# A nanobody against molybdenum cofactor guanylyltransferase

The surface this nanobody covered on its target, an alphaproteobacterial molybdenum cofactor guanylyltransferase, consisted mostly of loops, with some helix and strand. It was rich in arginine and glycine, with nonpolar side chains among them. Every structure and outcome described here was computed, and nothing was measured.

Target sequence: MIPACILAGGEARRLGGKGKALIKVSSKTLLDLVLEKLHEQVSLISINTRDKNVILNKKYVHIEDTFKDVGGAGPLAGVLSAIIWAKKVCPKSKYVLTVPVDCPFIPHDLVKNLYAATQDHRYDVIVASSNYNIHPVIAIWSVDLLSSLDLALRSGIRKIDMFTNSYDVKTINWDIKNIDPFFNINRPEDLIIANTFINS

Starting nanobody: EVQLAESGGGLVEPGGSLRLSCAASGRTFSLYDFGWGRQAPGKQRELVATIEDDGETNYVDSVKGRFTISRDNAKNTVYLQMNSLKPEDTAVYYCNAYYEEDSLSYKDSWGQGTQVTVSS

In silico complex, binder last:
């Protein structure tokens, strides 16, 4: 089993300006929903956020971005912090999973299918897609990427695909049956869709 | 879309000062975070200073205390005040604008750059 980091940064600017992790679908926060999907799939869970209120009353490790000063904005900085954390707490694991907090319907077989692709030792990153749309933040990362990722962030690269274009990436696709398992919640319309689905 | 035009570069003696300007055009200047990166000969580009949409600033250690980034939302302009310049600061300086859209999707732009040369 591999460790996981939930990328819980970002403000919900279009959803009232509070932290995204605390936005509710039905009676549960986005963070709680993601935690429920992950707890049986991974060995340890950390939460990458700058807001300690997100983790209040939770038994999960809080981590912040390494580049709080320069280059620390965005998902790629969160990935670096996840790798650093994973190397420290799970030194025998070659991989770490990242998932965004705004994706509450991730599948129960996420890690099983992503991790299966590590068996031939050819890939630096194994990324999820649904209906062939790639979700770059939903991925397992080789911890050996640490130094190159650090350099990329220092040079101003913030987009995940700008970083991964130079590496061996495998995409694992899920079919969409009812709701996209990687559906993101960014806007009020997304909350309506999510509440409709969870109550059906 | 944001378009960036840098100015204010030049040749300066060690210990001198320069002020770089970055004129930003396009929609919604106030939504963007900005930064300055630099690329010295034979080196990779590095970010040296950033300023968020709320005014929070960050600096790399090598320029902290010497460089000041600022923004003027009324003039759609970002500045880099560079004091106590050293030969090691010689580089092309690039203005950077970036904006996180939905779900960790980034929009970013880099300017054409302005040369700063600190003569030894």
């Amino acid at each position: 089993m591999i460790p996981a980091c939930i990328l819980a940064g970002g403000e919900a600017r279009r959803l009232g300006g509070k932290g995204k992790a605390l936005i509710k679908v039905s009676s549960k926060t986005l963070l709680d929903l993601v935690l429920e999907k992950l707890h049986e799939q991974v060995s340890l869970i950390s939460i990458n956020t700058r807001d300690k209120n997100v983790i209040l009353n939770k038994k999960y490790v809080h981590i912040e971005d390494t580049f709080k000063d320069v280059g620390g904005a965005g998902p790629l900085a969160g990935v670096l912090s996840a790798i650093i954390w994973a190397k420290k707490v799970c030194p025998k694991s070659k991989y770490v999973l990242t998932v965004p907090v705004d994706c509450p319907f991730i599948p129960h077989d996420l890690v099983k299918n992503l991790y299966a692709a590590t068996q031939d030792h050819r890939y630096d990153v194994i990324v999820a897609s649904s209906n062939y749309n790639i979700h770059p933040v939903i991925a397992i990362w080789s911890v050996d990427l640490l130094s190159s990722l650090d350099l990329a962030l220092r040079s101003g690269i913030r987009k995940i695909d700008m970083f991964t274009n130079s590496y061996d990436v495998k995409t694992i696709n899920w079919d969409i049956k009812n709701i996209d398992p990687f559906f993101n919640i960014n806007r009020p319309e997304d909350l309506i869709i999510a509440n409709t689905f969870i109550n059906s | 879309e944001v378009q960036l035009a840098e100015s204010g570069g030049g040749l300066v003696e060690p210990g001198g000062s320069l002020r770089l300007s970055c004129a930003a055009s396009g929609r919604t200047f106030s939504l963007y975070d900005f930064g300055w990166g630099r690329q010295a000969p034979g080196k990779q580009r590095e970010l040296v200073a950033t300023i968020e949409d709320d005014g929070e600033t960050n600096y790399v250690d090598s320029v902290k205390g010497r460089f000041t980034i600022s923004r003027d939302n009324a003039k759609n302009t970002v500045y880099l005040q560079m004091n106590s310049l050293k030969p090691e600061d010689t580089a092309v300086y690039y203005c950077n604008a970036y904006y996180e859209e939905d779900s960790l999707s980034y929009k970013d732009s880099w300017g054409q750059g302005t040369q700063v040369t600190v003569s030894s």

Residues are numbered sequentially along each chain, without an antibody numbering scheme. Each round altered the parent sequence, meaning the best design up to that point, and was compared with it. The changed residues always belong to the binder.

## Round 1: Asn58Tyr

Asn58, in CDR2, rested against the target's Asp69 and Val70. Replacing it with tyrosine was predicted to impair binding severely. No reliable complex emerged, so new contacts could not be assigned, but the ring may have been too bulky beside this loop.

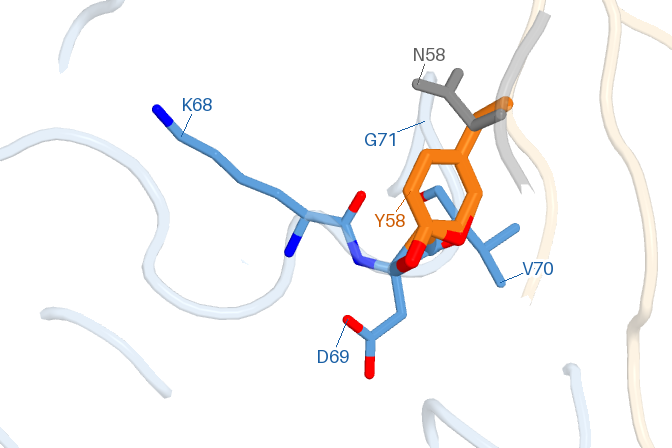
Asn58Tyr near target Lys68, Asp69, Val70 and Gly71, with the old side chain gray, the new one orange and target residues blue. The close-ups each come from a single predicted structure, whose polar contacts are dashed; the text counts only contacts that most of the models share.

## Round 2: Asp53Leu and Tyr98Ile

Asp53, in CDR2, formed a salt bridge with target Arg13, while Tyr98, in CDR3, lay against target Arg158. The double change ranked far worse and left the binder's placement uncertain. Aromatic rings pack well against arginine, so losing Tyr98 may have mattered, although neither change was tested alone.

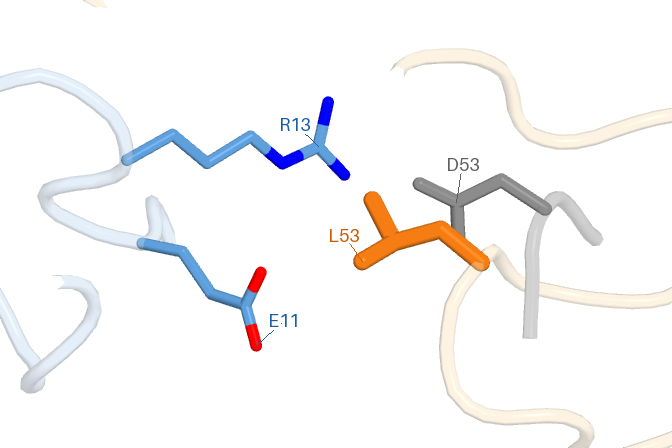
Asp53Leu beside target Glu11 and Arg13.

## Round 3: Asn96Gly and Tyr106Arg

In CDR3, Asn96 hydrogen-bonded to target Arg158. Tyr106 packed against target Gly74, Pro75 and Arg158 and hydrogen-bonded to the Gly74 backbone. This variant badly underperformed in silico, with no dependable pose. Glycine removed a side-chain partner for Arg158 and arginine brought like charge toward it; either could have been responsible.

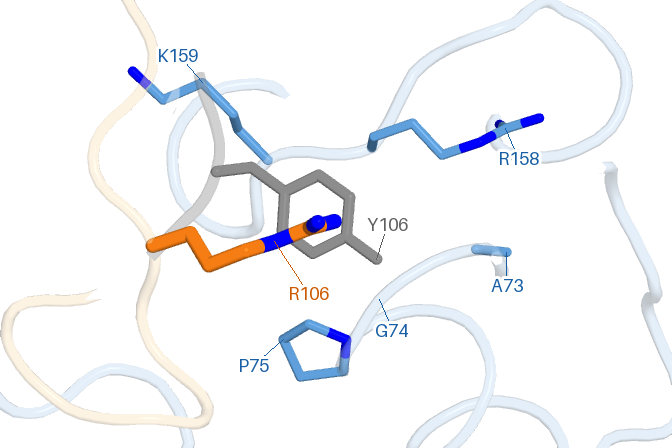
Tyr106Arg among target Ala73, Gly74, Pro75, Arg158 and Lys159.

## Round 4: Tyr59Ser and Tyr106His

Tyr59, in CDR2, only grazed target Asp69 and Val70, whereas Tyr106 sat against target Gly74, Pro75 and Arg158. Together the changes were predicted to be highly damaging, and the complex could not be modelled with confidence. Polar histidine may have suited the site poorly, or Tyr59 may have supported the nanobody's own structure.

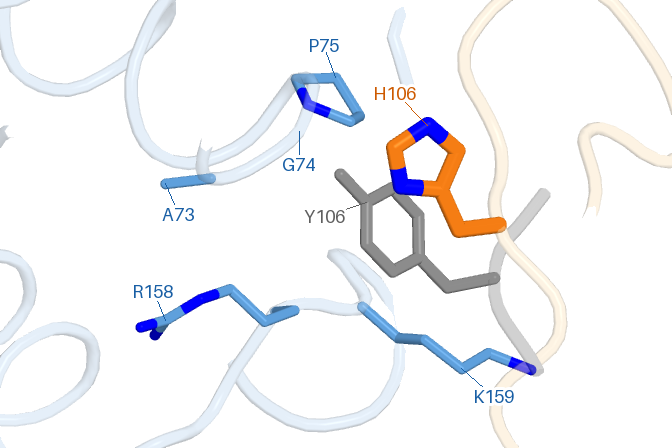
Tyr106His with target Ala73, Gly74, Pro75, Arg158 and Lys159.

## Round 5: Asp53Ser and Leu104Phe

Asp53 paired with target Arg13, and Leu104, in CDR3, packed against target Pro75 and Val137. The variant outperformed the parent sequence in silico, and both changes were carried forward.

Phe104 kept the leucine's contacts and also reached Leu7 and Pro100 on the target's strands. Ser53 only brushed Arg13, against which the binder's Tyr99 now packed, and binder Asp108 lost a salt bridge with target Lys159. Fuller occupation of a hydrophobic pocket plausibly outweighed the lost charge pairs, though the credit cannot be divided between the changes.

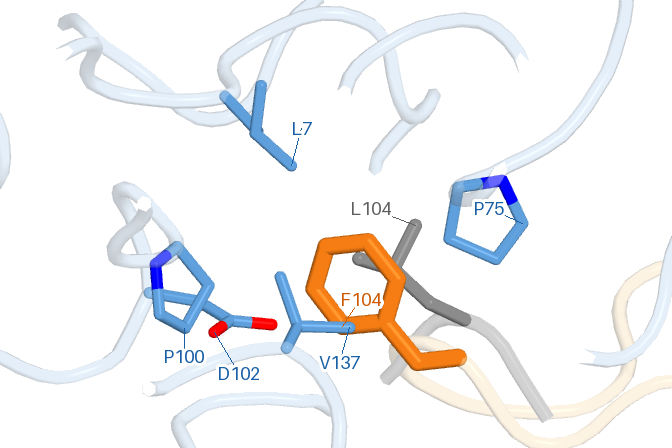
Leu104Phe among target Leu7, Pro75, Pro100, Asp102 and Val137.

## Round 6: Asp108Glu

In the new parent sequence, Asp108 of CDR3 formed a salt bridge with target Arg158. Glutamate ranked far worse and yielded no trustworthy pose. Since the charge was unchanged, the extra length may have been the problem, but no contacts were available to confirm this.

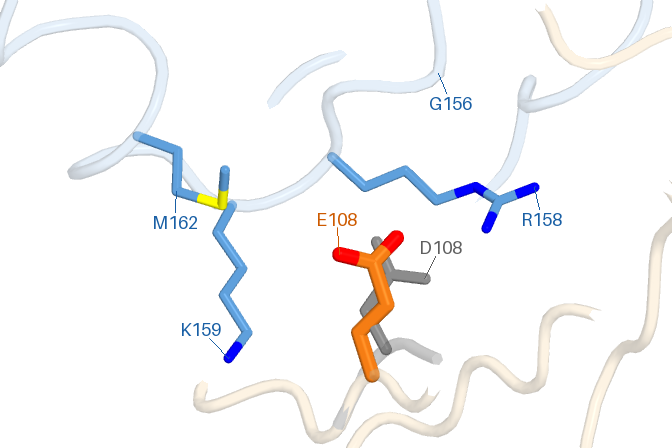
Asp108Glu near target Gly156, Arg158, Lys159 and Met162.

## Round 7: Tyr99Leu and Phe104Gly

Tyr99, in CDR3, lay against target Arg13, and Phe104 occupied the pocket formed by target Leu7, Pro75, Pro100 and Val137. Predicted binding was sharply impaired.

Leu99 scarcely reached Arg13, and Gly104 made no lasting contact. Elsewhere, binder Gln44 lost its packing against target Ser155, and binder Asp61 came close to the like-charged target Asp69. Emptying the pocket was a likely cost, though the changes were not separated.

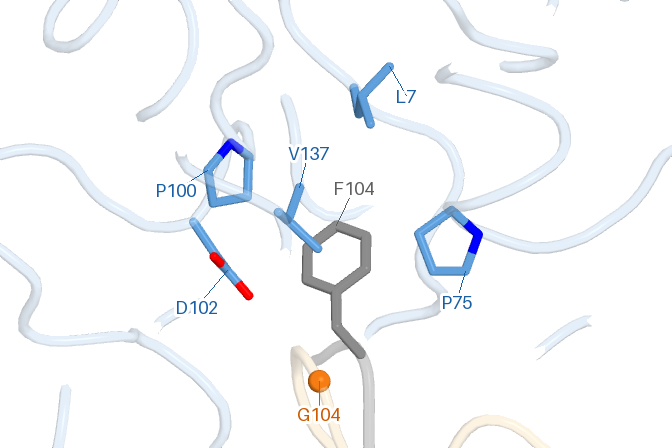
Phe104Gly with target Leu7, Pro75, Pro100, Asp102 and Val137.

## Round 8: Asn58Pro

Asn58 packed against target Val70 at this stage. The proline variant underperformed in silico. It still touched Val70, so the contacts did not explain the decline. Proline restricts the backbone and lacks an amide hydrogen, which may have disturbed CDR2.

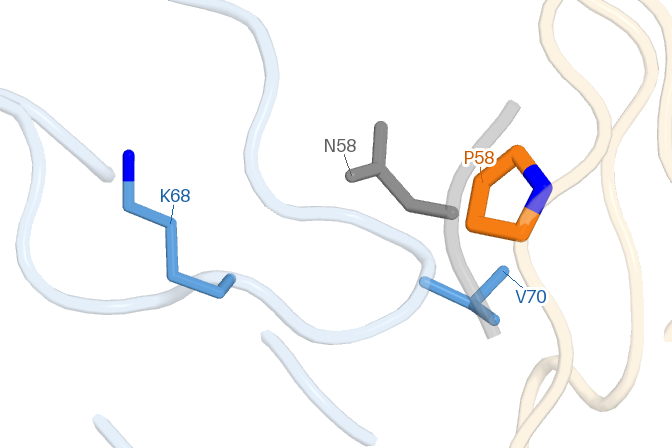
Asn58Pro beside target Lys68 and Val70.

## Round 9: Tyr106Lys

Tyr106 contacted target Gly74, Pro75, Arg158 and Lys159. Lysine was predicted to be very damaging, and no convincing complex formed. Repulsion from Arg158 and Lys159 was a reasonable explanation, consistent with the arginine variant in round 3.

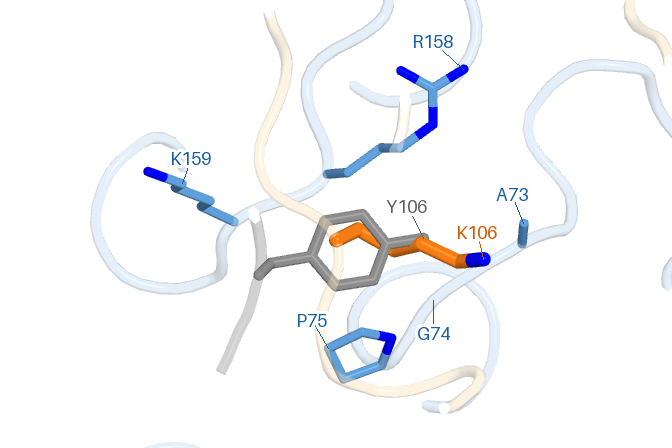
Tyr106Lys, laid onto the parent sequence's pose, with target Ala73, Gly74, Pro75, Arg158 and Lys159.

## Round 10: Glu52Asp and Glu101Lys

Glu52, in CDR2, made only marginal contact with target Arg50, as did Glu101, in CDR3, with target Arg14. The pair ranked far worse, without a reliable pose. Opposite charges attract even without close contact, so shortening one acid or reversing the other's charge could have been costly near these arginines.

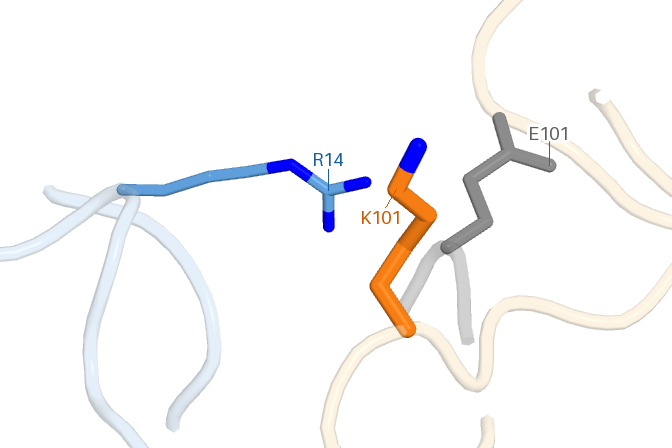
Glu101Lys near target Arg14.

## Round 11: Asp102Ser

The binder's Asp102, in CDR3, formed salt bridges with target Arg14 and Arg187 and packed against target Asn186. Serine was predicted to impair binding greatly. The binder had no well-defined placement, probably because a small neutral side chain could not hold the arginines as the carboxylate had.

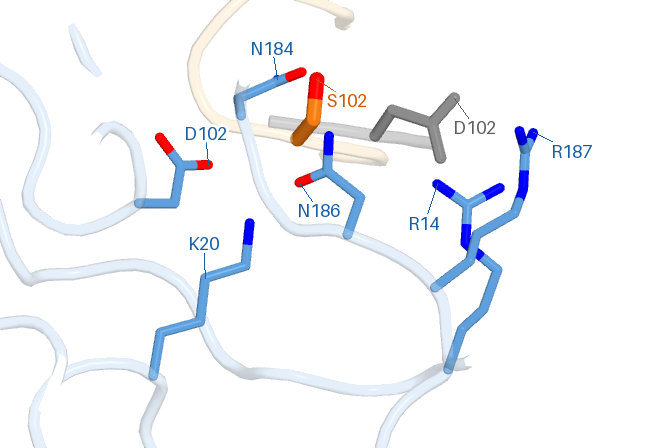
Binder Asp102Ser with target Arg14, Lys20, Asp102, Asn184, Asn186 and Arg187.

## Round 12: Tyr99Lys and Asp102Asn

Tyr99 rested on target Arg13, and binder Asp102 engaged target Arg14, Asn186 and Arg187. This combination ranked worse. Lys99 found no stable partner, while Asn102 lost the salt bridges and only skimmed Asn186. Asparagine resembles aspartate in shape, so the result again suggested that charge mattered, although Lys99 may have shared the blame.

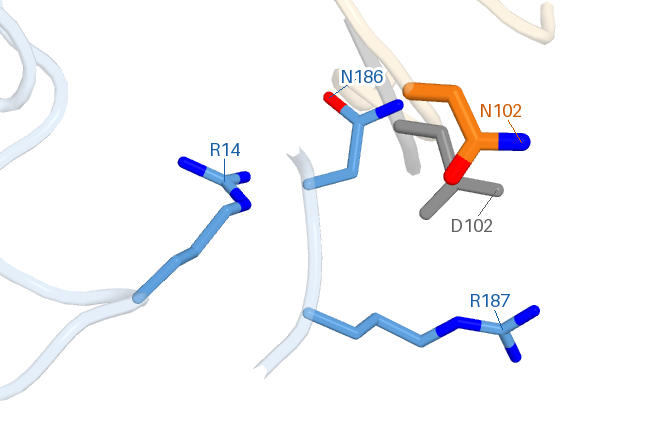
Binder Asp102Asn beside target Arg14, Asn186 and Arg187.

## Round 13: Tyr59Pro and Glu101Pro

Tyr59 lightly touched target Val70, and Glu101 lightly touched target Arg14. With both prolines, the design underperformed by a wide margin in silico and had no credible pose. Such faint contacts hardly explained the loss; distortion of CDR2 or CDR3, or removal of the negative charge, might have.

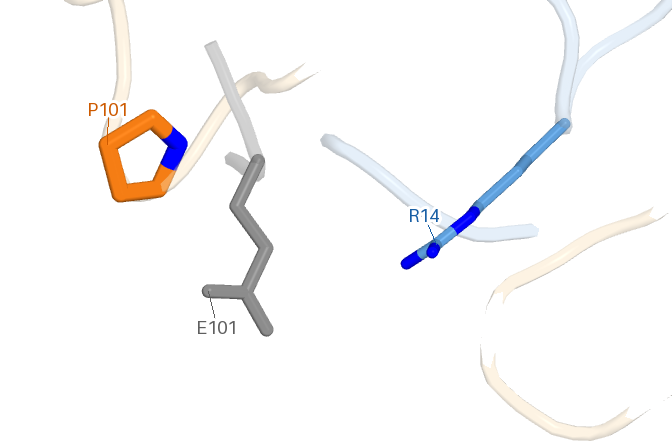
Glu101Pro near target Arg14.

## Round 14: Asn96Gln

Asn96 hydrogen-bonded to target Arg158. Glutamine was predicted to improve binding and entered the parent sequence. Gln96 kept that bond and added one to the backbone of target Gly156, while binder Tyr98 gained a hydrogen bond to Arg158. The extra methylene probably let the same amide group reach both partners.

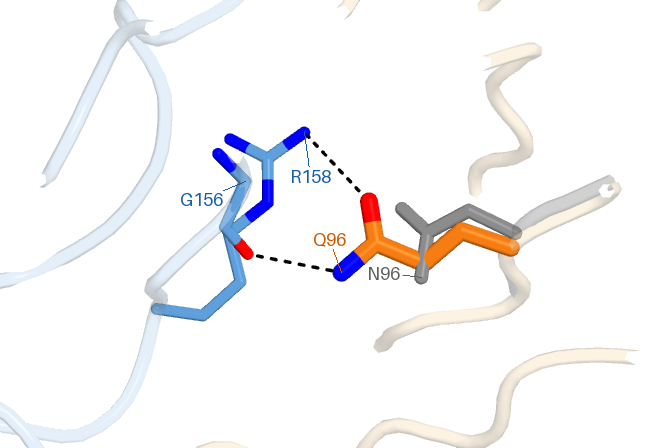
Asn96Gln with target Gly156 and Arg158.

## Round 15: Leu31Ile

Leu31, in CDR1, sat at the fringe of the interface, just brushing target Arg13. Isoleucine was predicted to be tolerated, ranking about the same, and was not kept. Its contact was equally faint, as might be expected for similar side chains at a peripheral position.

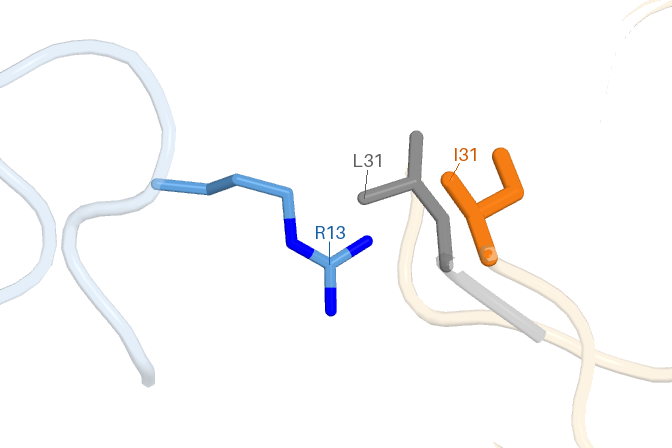
Leu31Ile near target Arg13.

## Round 16: Tyr106Leu

Tyr106 packed against target Ala73, Gly74, Pro75 and Arg158 and hydrogen-bonded to the Gly74 backbone. Leucine was predicted to be advantageous and was carried forward.

Leu106 touched only Arg158. Binder Asn58 regained contact with target Asp69, and binder Ser103 lost a hydrogen bond to the target's Asp102. These contacts did not readily explain the gain. A compact nonpolar side chain may have fitted more easily than tyrosine while avoiding the charge or polarity of lysine, arginine and histidine.

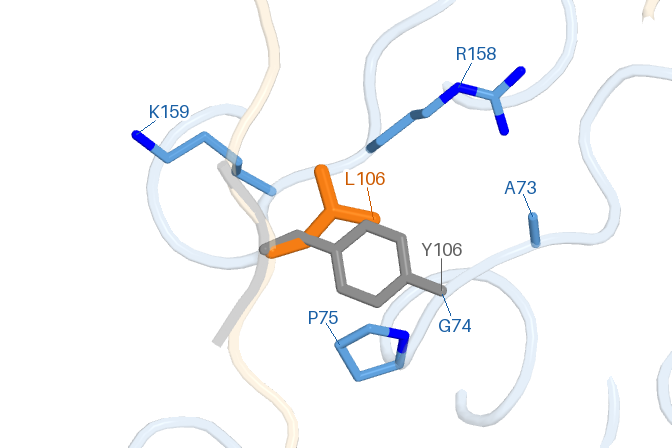
Tyr106Leu among target Ala73, Gly74, Pro75, Arg158 and Lys159.

## Round 17: Tyr99Thr and Asp108Trp

Tyr99 packed against target Arg13, while Asp108 now made only slight contact with target Gly156 and Lys159. The variant ranked far worse and could not be placed reliably. Threonine removed a ring from beside Arg13, and tryptophan put uncharged bulk where even glutamate had fared badly. Either could have contributed.

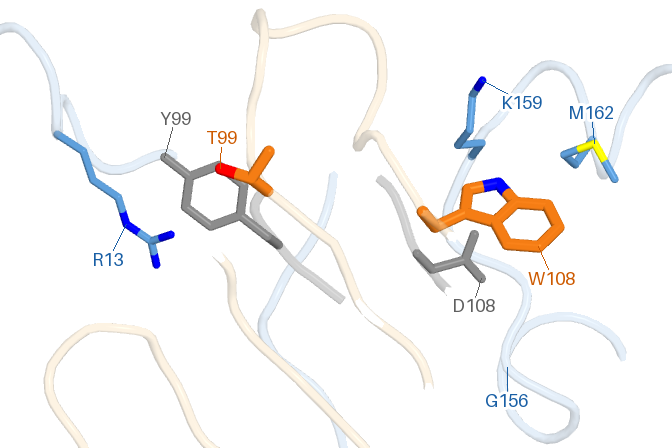
Asp108Trp and Tyr99Thr with target Arg13, Gly156, Lys159 and Met162.

## The final design

The best design came from round 16 and carried Asp53Ser, Asn96Gln, Leu104Phe and Tyr106Leu. It ranked far better than the starting nanobody, and its interface was predicted with confidence.

Final nanobody: EVQLAESGGGLVEPGGSLRLSCAASGRTFSLYDFGWGRQAPGKQRELVATIESDGETNYVDSVKGRFTISRDNAKNTVYLQMNSLKPEDTAVYYCQAYYEEDSFSLKDSWGQGTQVTVSS

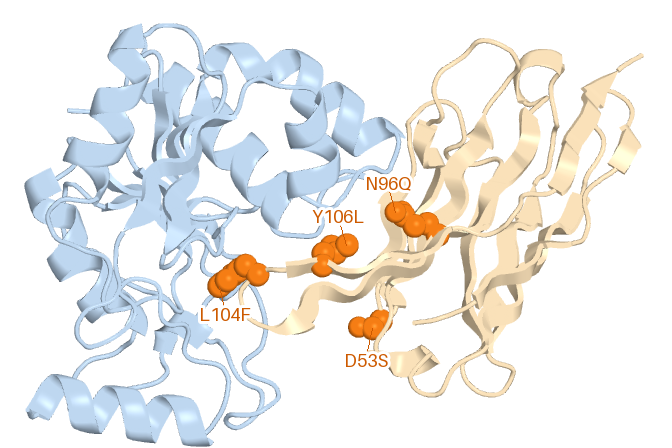
The final complex, with the target pale blue, the binder pale orange and side chains that differ from the start as orange spheres.

## What the predictions favored

CDR3 carried much of the modelled interface. The predictions favored a large hydrophobic side chain at binder position 104, in the target's Leu7, Pro75, Pro100 and Val137 pocket, and aspartate at binder position 102, facing target Arg14. Between them, binder Ser103 hydrogen-bonded to target Asn184 and Asn186. Around target Arg158, the preferred arrangement was glutamine at 96, tyrosine at 98 and nonpolar leucine at 106. Tyrosine at 99 packed against target Arg13, though it was never changed alone.

Outside CDR3, the binder's Leu47, Thr50, Asn58 and Val60 covered target Val70, Leu47 made a backbone hydrogen bond with target Arg154, and Glu52 paired with target Arg50. Of these positions, only 58 was changed alone, and asparagine was preferred to tyrosine or proline.

The predictions argued against positive charge at 106, loss of the acid at 102 and lengthening Asp108. With less certainty, because the changes came in pairs, they also disfavored emptying the pocket at 104, replacing Tyr59 or Glu101, and putting lysine near Arg13 or Arg14 of the target.